We start with a minibinder of 84 residues, which lays its first two helices against a DUF4128 domain-containing protein from Enterobacterales.

Here is the target: MIPDITTALEAMLGLWADSEGVPVAWDNIQFDPPGDGLYLISHDMPAQPYSIDMAGGCRVYPGVYQVTVVAPAGGGKSQARALARLVAGLFPENQEIPGDGFTAWVTSPPAIFSGIPDGVSYSIPVSINYRADISA

And here is the starting design: ESKPEQVIQARELMRYLLNKLGPNPSAESIARIWLRMNQALFPEVDFDLEDYLHDAREMVAKGLSVEEILEVLVKGFEEEVNRQ

In silico complex, binder last:
């Protein structure tokens, strides 16, 4: 069975972001960015699965979940950095990520990268390493 | 980034979030925002929502403005920074 880790990650982010009133651009879904507000970009990057025993008793499904905080250029830098810390705080090392028939977890401290200006916006990537171990 | 810089950034995000709630934010919304900022600023400290909810109800009852609410919350952050 292939675990749907992306749905579990996006459920955690989405419930939190809705409660904060922060819009999320979900991968492969049309999104209209707010003209003067903060938003998040959700992008899951599953890595190559592997087995940890020769009998096939356990398969590991690792990956990187990237949440990018976006703010308007020229004014939102402080807000964006604080929001990036909140996002990282949702996924601390060892945080469990419950899914349908599996539990993934965060395998290292989240990384908050330097902000990236692009003329009209300011973006801060937050990267979250995760894995799920699936018994055969 | 230093803890005082993080407090300044948290103030700016709280101002943004509180203003999105409108002129009369609920005590629960204030308490939730407050709690989450404390958890992000001080991840090793165990915070209880009910403590924040009690204080948020008082602020709402007094009719404090967003800026007055922010002053109360930032004072709390500064006290916790000094405790570190």
């Amino acid at each position: 069975m292939i675990p749907d880790i992306t749905t579990a990650l996006e459920a955690m982010l989405g419930l939190w972001a809705d409660s904060e009133g922060v819009p999320v651009a979900w991968d492969n879904i049309q999104f209209d960015p707010p003209g003067d507000g903060l938003y998040l970009i959700s992008h899951d990057m599953p890595a190559q699965p592997y087995s940890i025993d020769m009998a096939g008793g356990c398969r590991v499904y690792p990956g990187v979940y990237q949440v990018t905080v976006v703010a308007p250029a020229g004014g939102g830098k402080s807000q964006a950095r604080a929001l990036a810390r909140l996002v990282a705080g949702l996924f601390p090392e060892n945080q469990e990520i419950p899914g349908d028939g599996f539990t993934a977890w965060v395998t290292s401290p989240p990384a908050i990268f330097s902000g990236i200006p692009d003329g009209v916006s300011y973006s801060i990537p937050v990267s979250i390493n995760y894995r799920a171990d699936i018994s055969a | 980034e230093s803890k005082p810089e993080q407090v300044i950034q948290a103030r700016e995000l709280m101002r943004y979030l509180l203003n999105k709630l409108g002129p009369n934010p609920s005590a629960e919304s204030i308490a939730r925002i407050w709690l989450r900022m404390n958890q992000a600023l001080f991840p090793e400290v165990d915070f209880d929502l009910e403590d924040y909810l009690h204080d948020a109800r008082e602020m709402v009852a007094k009719g404090l403005s967003v800026e007055e609410i922010l002053e109360v919350l930032v004072k709390g952050f500064e006290e916790e920074v000094n405790r570190q």

Every structure and every verdict on binding here comes from computation, and none from experiment.

Let's see how the binder sits. On its first helix, Leu13 rests on a hydrophobic patch formed by the target's Ala82, Leu83 and Leu86, while Tyr16 reaches a target loop at Gly37 and Leu38. The binder's Glu1, Gln6, Gln9 and Glu12 lie along a polar stretch of target helix bearing Ser78, Arg81 and Arg85. From the binder's second helix, Met37 touches the target's Leu86, and Arg36 meets the target's Ser19 and Glu20.

Each mutant is made from the best design so far, which we'll call the incumbent, and is judged against it.

## Mutant 1: E1S

We begin in the binder's N-terminal loop with E1S, which the calculation strongly disfavors. Glu1 packs against the target's Arg81 and forms salt bridges with Arg81 and Arg85. With serine, the binder has no reliable predicted placement, plausibly because a short, neutral side chain cannot replace that charge pairing. We keep the starting design.

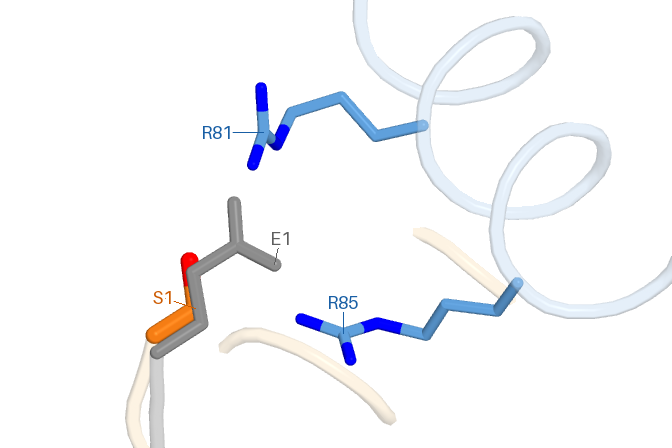
E1S, laid onto the earlier design's pose, with the old side chain gray, the new one orange and the target's Arg81 and Arg85 blue. Here and below, any dashes link polar atoms that lie close in one sampled model; the text goes by what most predictions agree on, which may be fewer bonds.

## Mutant 2: E1W

At the same position, E1W is far inferior by the score, and the binding mode is again uncertain. Tryptophan can stack against arginine, but it carries no charge, and its bulk seems a poor exchange for the salt bridges. Glu1 stays.

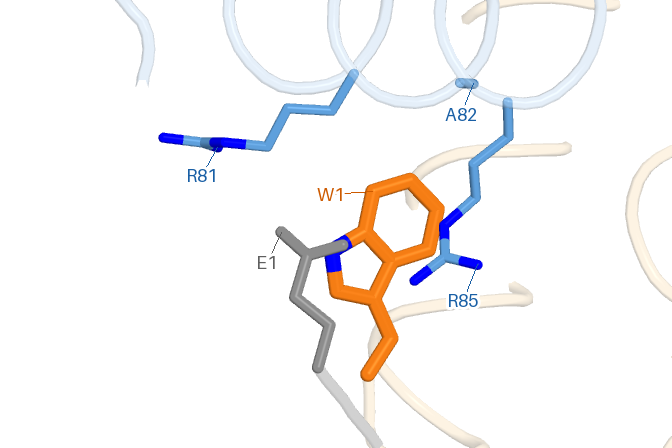
E1W beside the target's Arg81, Ala82 and Arg85.

## Mutant 3: Q9E

Moving into the first helix, we have Q9E, which is favored by the calculation. Glutamate has nearly the shape of glutamine, and it keeps the packing against the target's Ser78 and Arg81 while adding salt bridges to Arg81 and Arg85. The backbone of the binder's Gln6 also gains a hydrogen bond to Arg85. The likely benefit is a negative charge facing a positive patch, and this mutant becomes the incumbent.

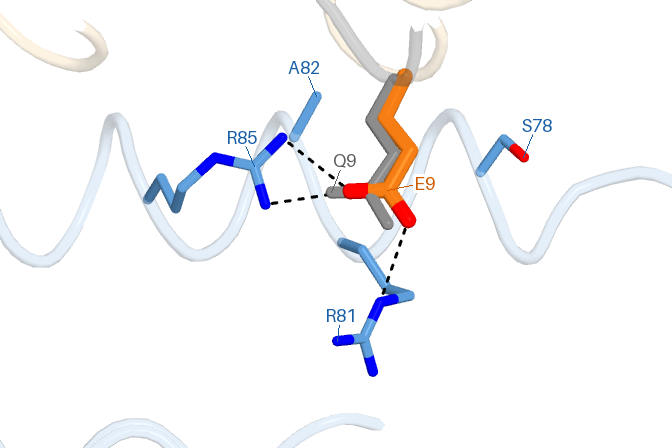
Q9E with the target's Ser78, Arg81, Ala82 and Arg85.

## Mutant 4: Q6G

One turn back, Q6G is heavily disfavored. Gln6 lies against the target's Arg85, and with glycine the complex cannot be modelled with confidence. Glycine removes the packing side chain and tends to loosen helices, so either effect could be responsible.

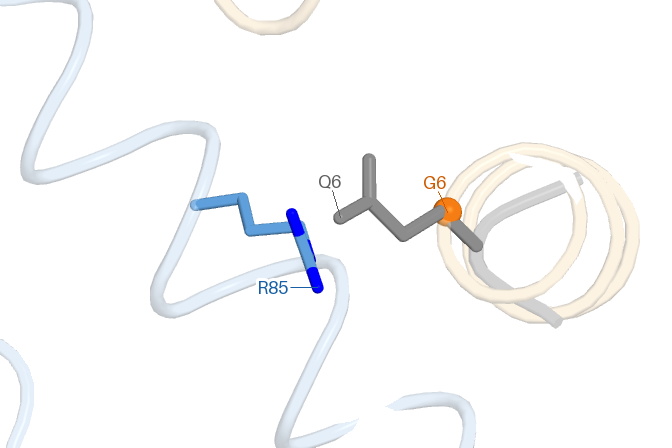
Q6G next to the target's Arg85.

## Mutant 5: E1Q

Now take E1Q, which scores about level with the incumbent. The salt bridges to the target's Arg81 and Arg85 give way to a hydrogen bond with Arg85, and the binder's Lys20 gains one to the backbone of the target's Gly21. Perhaps these bonds compensate, or perhaps the binder's Glu9 now supplies enough charge. A tie leaves Glu1 in place.

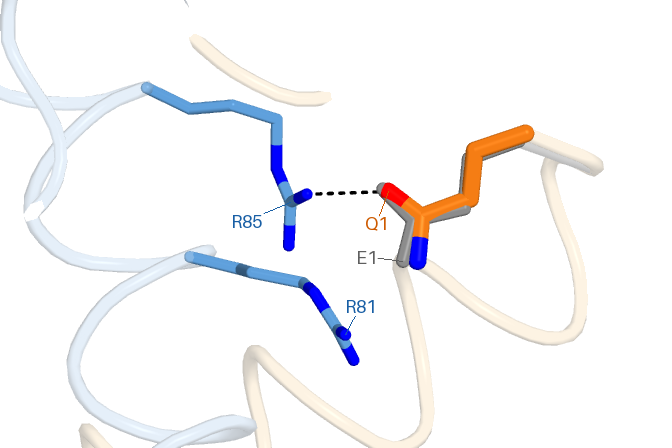
E1Q alongside the target's Arg81 and Arg85.

## Mutant 6: Y16H

Farther along the first helix, Y16H is much inferior by the score. Tyr16 fits against the target's Gly37, Leu38 and Gln79 and hydrogen bonds to the backbone of Leu38. The mutant finds no dependable pose. Histidine is also aromatic and polar, but it is probably too short to span the same gap.

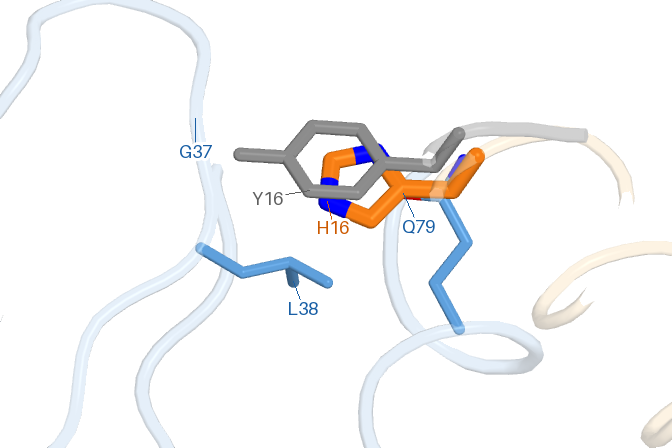
Y16H, overlaid on the earlier design's pose, with the target's Gly37, Leu38 and Gln79.

## Mutant 7: R36H

We cross to the second helix for R36H, and the calculation sharply disfavors it. In the incumbent, Arg36 leans on the target's Trp16, whereas in the starting design it meets Ser19 and Glu20. Histidine leaves the docking unresolved, and we might infer that it lacks the reach or the steady positive charge for these partners.

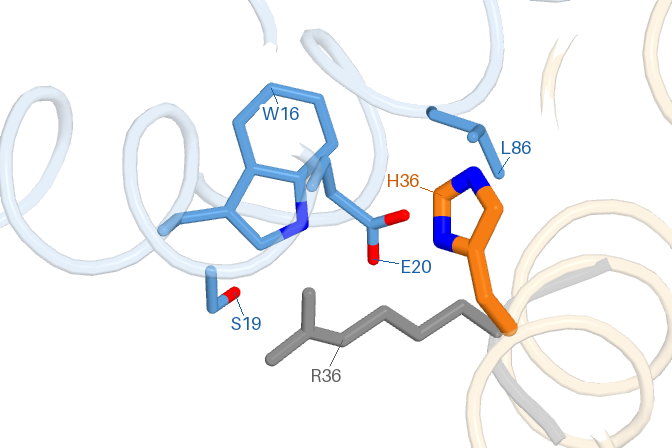
R36H, placed on the earlier design's pose, near the target's Trp16, Ser19, Glu20 and Leu86.

## Mutant 8: R36I

What about a hydrophobic residue there? R36I is also far inferior by the score, with no trustworthy model of the complex. Isoleucine is short and branched, and apparently cannot stand in for a long, charged side chain against the ring of the target's Trp16. Arg36 remains.

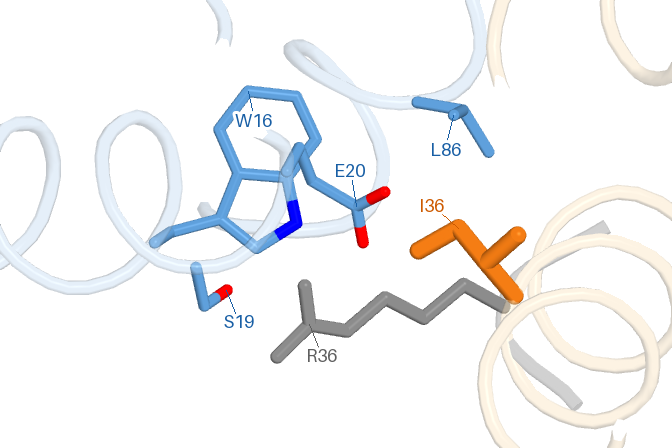
R36I, set onto the earlier design's pose, with the target's Trp16, Ser19, Glu20 and Leu86.

## Mutant 9: M37Y

Next door, M37Y is strongly disfavored by the calculation. Met37 makes a hydrophobic contact with the target's Leu86, and with tyrosine the binder's position becomes doubtful. Methionine can bend to fit a surface, while a rigid ring with a hydroxyl may be hard to accommodate.

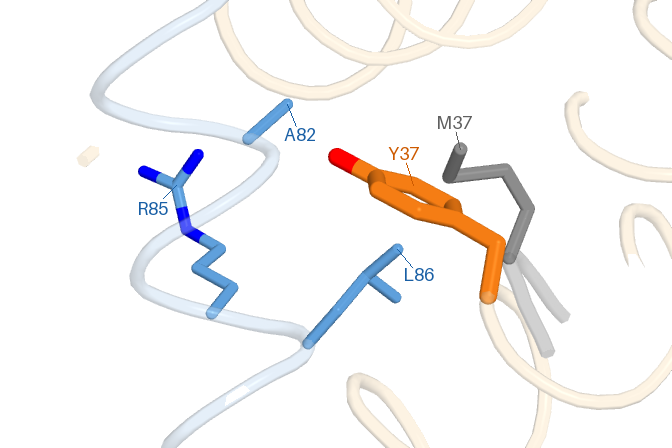
M37Y facing the target's Ala82, Arg85 and Leu86.

## Mutant 10: A40F

A turn farther on, A40F scores far below the incumbent. Ala40 sits against the target's Arg85 and Leu86, and the mutant yields no convincing arrangement. If a methyl group already reaches the target, a phenyl ring probably has too little room.

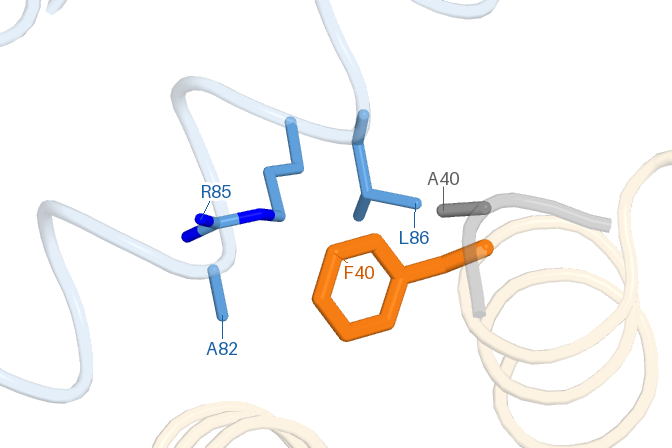
A40F by the target's Ala82, Arg85 and Leu86.

## Mutant 11: A40R

The substitution A40R is likewise heavily disfavored, and alanine's close fit gives way to an uncertain pose. Arginine would bring positive charge near the target's Arg85, but size is the simpler inference, since it covers phenylalanine too. We keep Ala40.

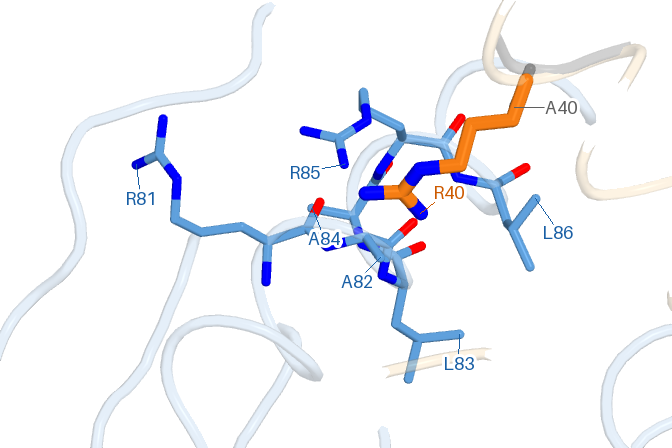
A40R, laid over the earlier design's pose, with the target's Arg81 through Leu86.

## Mutant 12: I33T

Still on the second helix, I33T is greatly inferior by the score. Ile33 only grazes the target's Glu20, yet the mutant cannot be placed reliably, so the contacts don't explain this one. Isoleucine may support the binder's own fold in a way that the smaller, polar threonine cannot.

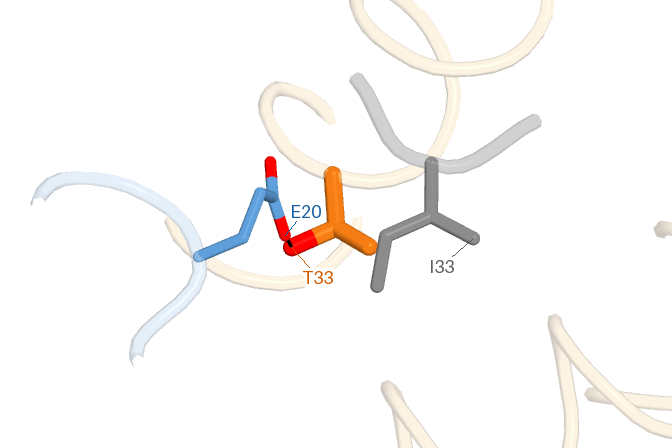
I33T near the target's Glu20.

## Mutant 13: L21Q

Back on the first helix, L21Q is favored by the calculation. Neither leucine nor glutamine keeps up a contact with the target, though the neighboring Lys20 gains a hydrogen bond to the backbone of the target's Gly21. The effect may be indirect, but that bond also appears with E1Q, which only ties, so the cause stays open. Gln21 joins Glu9 in the incumbent.

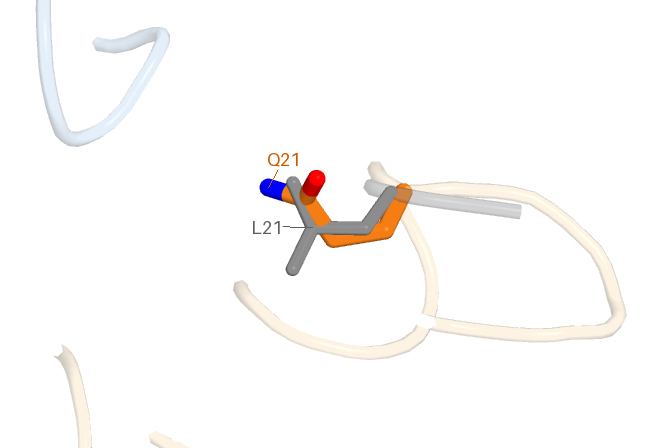
L21Q, with no target residue close enough to be drawn.

## Mutant 14: Q6I

Returning to position 6, we find Q6I inferior by the score. Isoleucine touches the target's Arg85 as glutamine does, and the binder's Ala40 even regains contact with the target's Leu86, so lost contacts are no explanation. Taken with glycine, it suggests that a polar, helix-friendly side chain suits this spot. Gln6 stays.

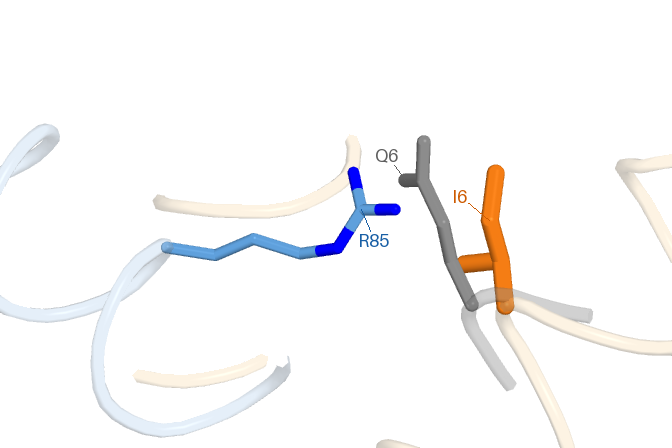
Q6I against the target's Arg85.

## Mutant 15: L41Y

On the second helix, L41Y is superior by the score. Leu41 has no consistent contact with the target, whereas tyrosine reaches the target's Arg85, and an aromatic face is a good partner for arginine. The neighbors adjust as well: the binder's Glu1 now packs against Arg81 and its Ala40 against Leu86, while its Gln6 loses contact with Arg85 and its Glu9 loses the salt bridge there. The new packing presumably outweighs those losses, and we carry Tyr41 forward.

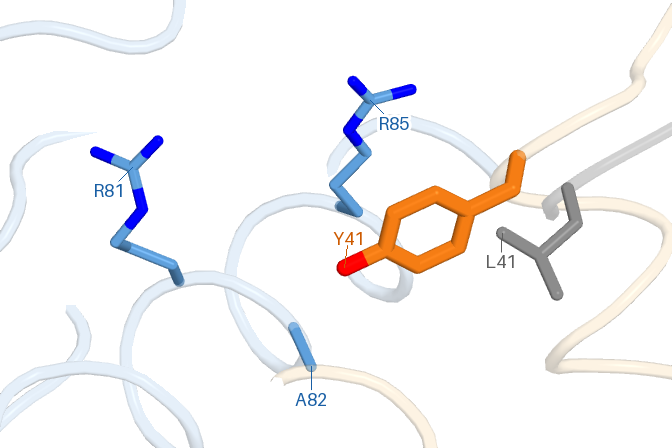
L41Y with the target's Arg81, Ala82 and Arg85.

## Mutant 16: M37W

Next is M37W, which the calculation disfavors by a wide margin. Methionine's contact with the target's Leu86 gives way to a complex with no settled geometry. As with tyrosine, a large, rigid ring appears to fit this space poorly, so Met37 is retained.

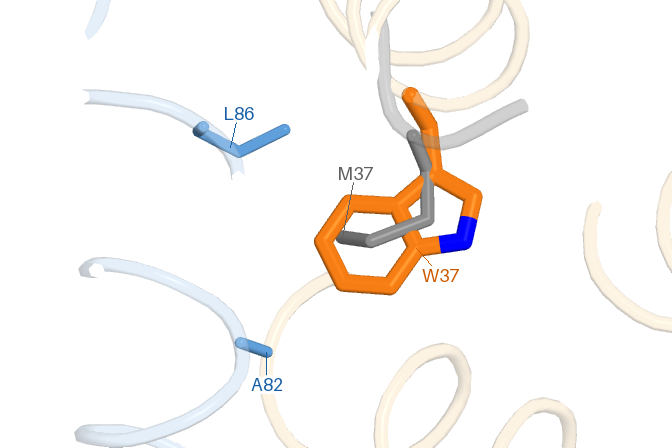
M37W beside the target's Ala82 and Leu86.

## Mutant 17: E1S

Here E1S comes up again, and this time it is neither favored nor disfavored. Serine gives up the salt bridges and merely brushes the target's Arg81 and Arg85. Remember how costly this substitution is in the starting design. With the binder's Glu9 and Tyr41 now engaging those arginines, the terminus probably matters less, a reminder that a substitution's effect depends on its background. The incumbent keeps Glu1.

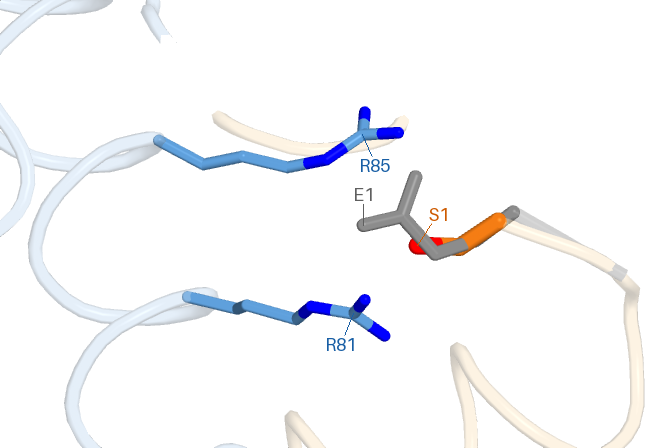
E1S near the target's Arg81 and Arg85.

## Mutant 18: H54R

On the third helix, H54R leaves the score essentially unchanged. Neither histidine nor arginine makes lasting contact with the target, which fits a position away from the interface. His54 stays.

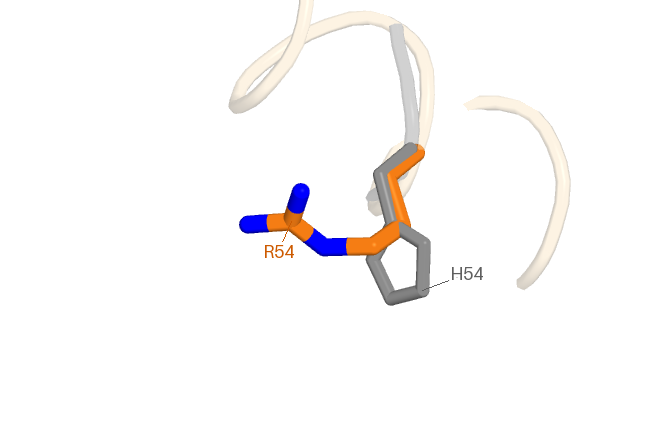
H54R, with no target residue near enough to show.

## Mutant 19: L13R

On the first helix, L13R is very much inferior by the score. Leu13 nestles among the target's Ala82, Leu83 and Leu86, and with arginine no credible pose emerges. The probable cost is burying a long, charged side chain in a hydrophobic patch.

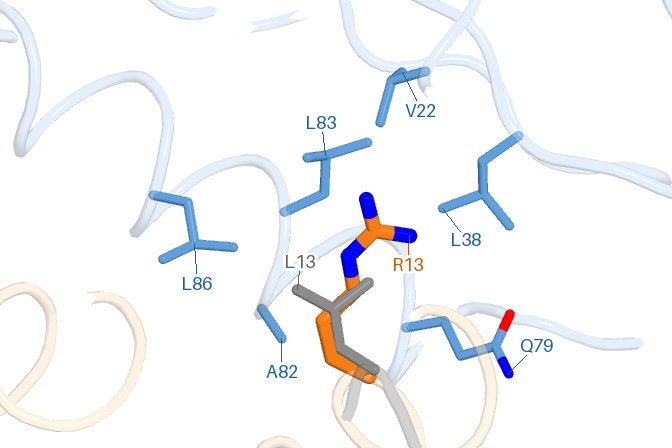
L13R among the target's Val22, Leu38, Gln79, Ala82, Leu83 and Leu86.

## The design and its target

The best design overall carries Q9E, L21Q and L41Y. It is far superior to the start by the score, and its interface is predicted with confidence.

Here is its sequence: ESKPEQVIEARELMRYLLNKQGPNPSAESIARIWLRMNQAYFPEVDFDLEDYLHDAREMVAKGLSVEEILEVLVKGFEEEVNRQ

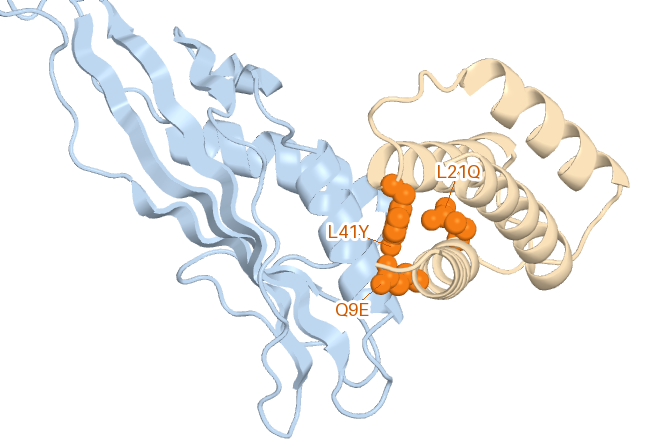
The whole final complex, with the target pale blue, the binder pale orange and the side chains that differ from the start as orange spheres.

So what does this target want? The predictions favor a closely fitted hydrophobic center, with the binder's Leu13, a flexible Met37 and a small Ala40 gathered around the target's Leu86. Beside it, they favor acidic and aromatic partners for the target's Arg81 and Arg85, supplied by Glu9 and Tyr41. In that setting, the charge at binder position 1 appears dispensable.

Around the rim, the predictions favor reach: a tyrosine at binder position 16 to meet the backbone of the target's Leu38, and an arginine at 36, which joins the binder's Arg32 in pairing with the target's Glu20. They also prefer glutamine at binder positions 6 and 21 and isoleucine at 33, for reasons the contacts leave unclear.

What they steer us away from is positive charge at 13, large rings at 37, bulk at 40, glycine at 6, and shorter side chains at 16 and 36.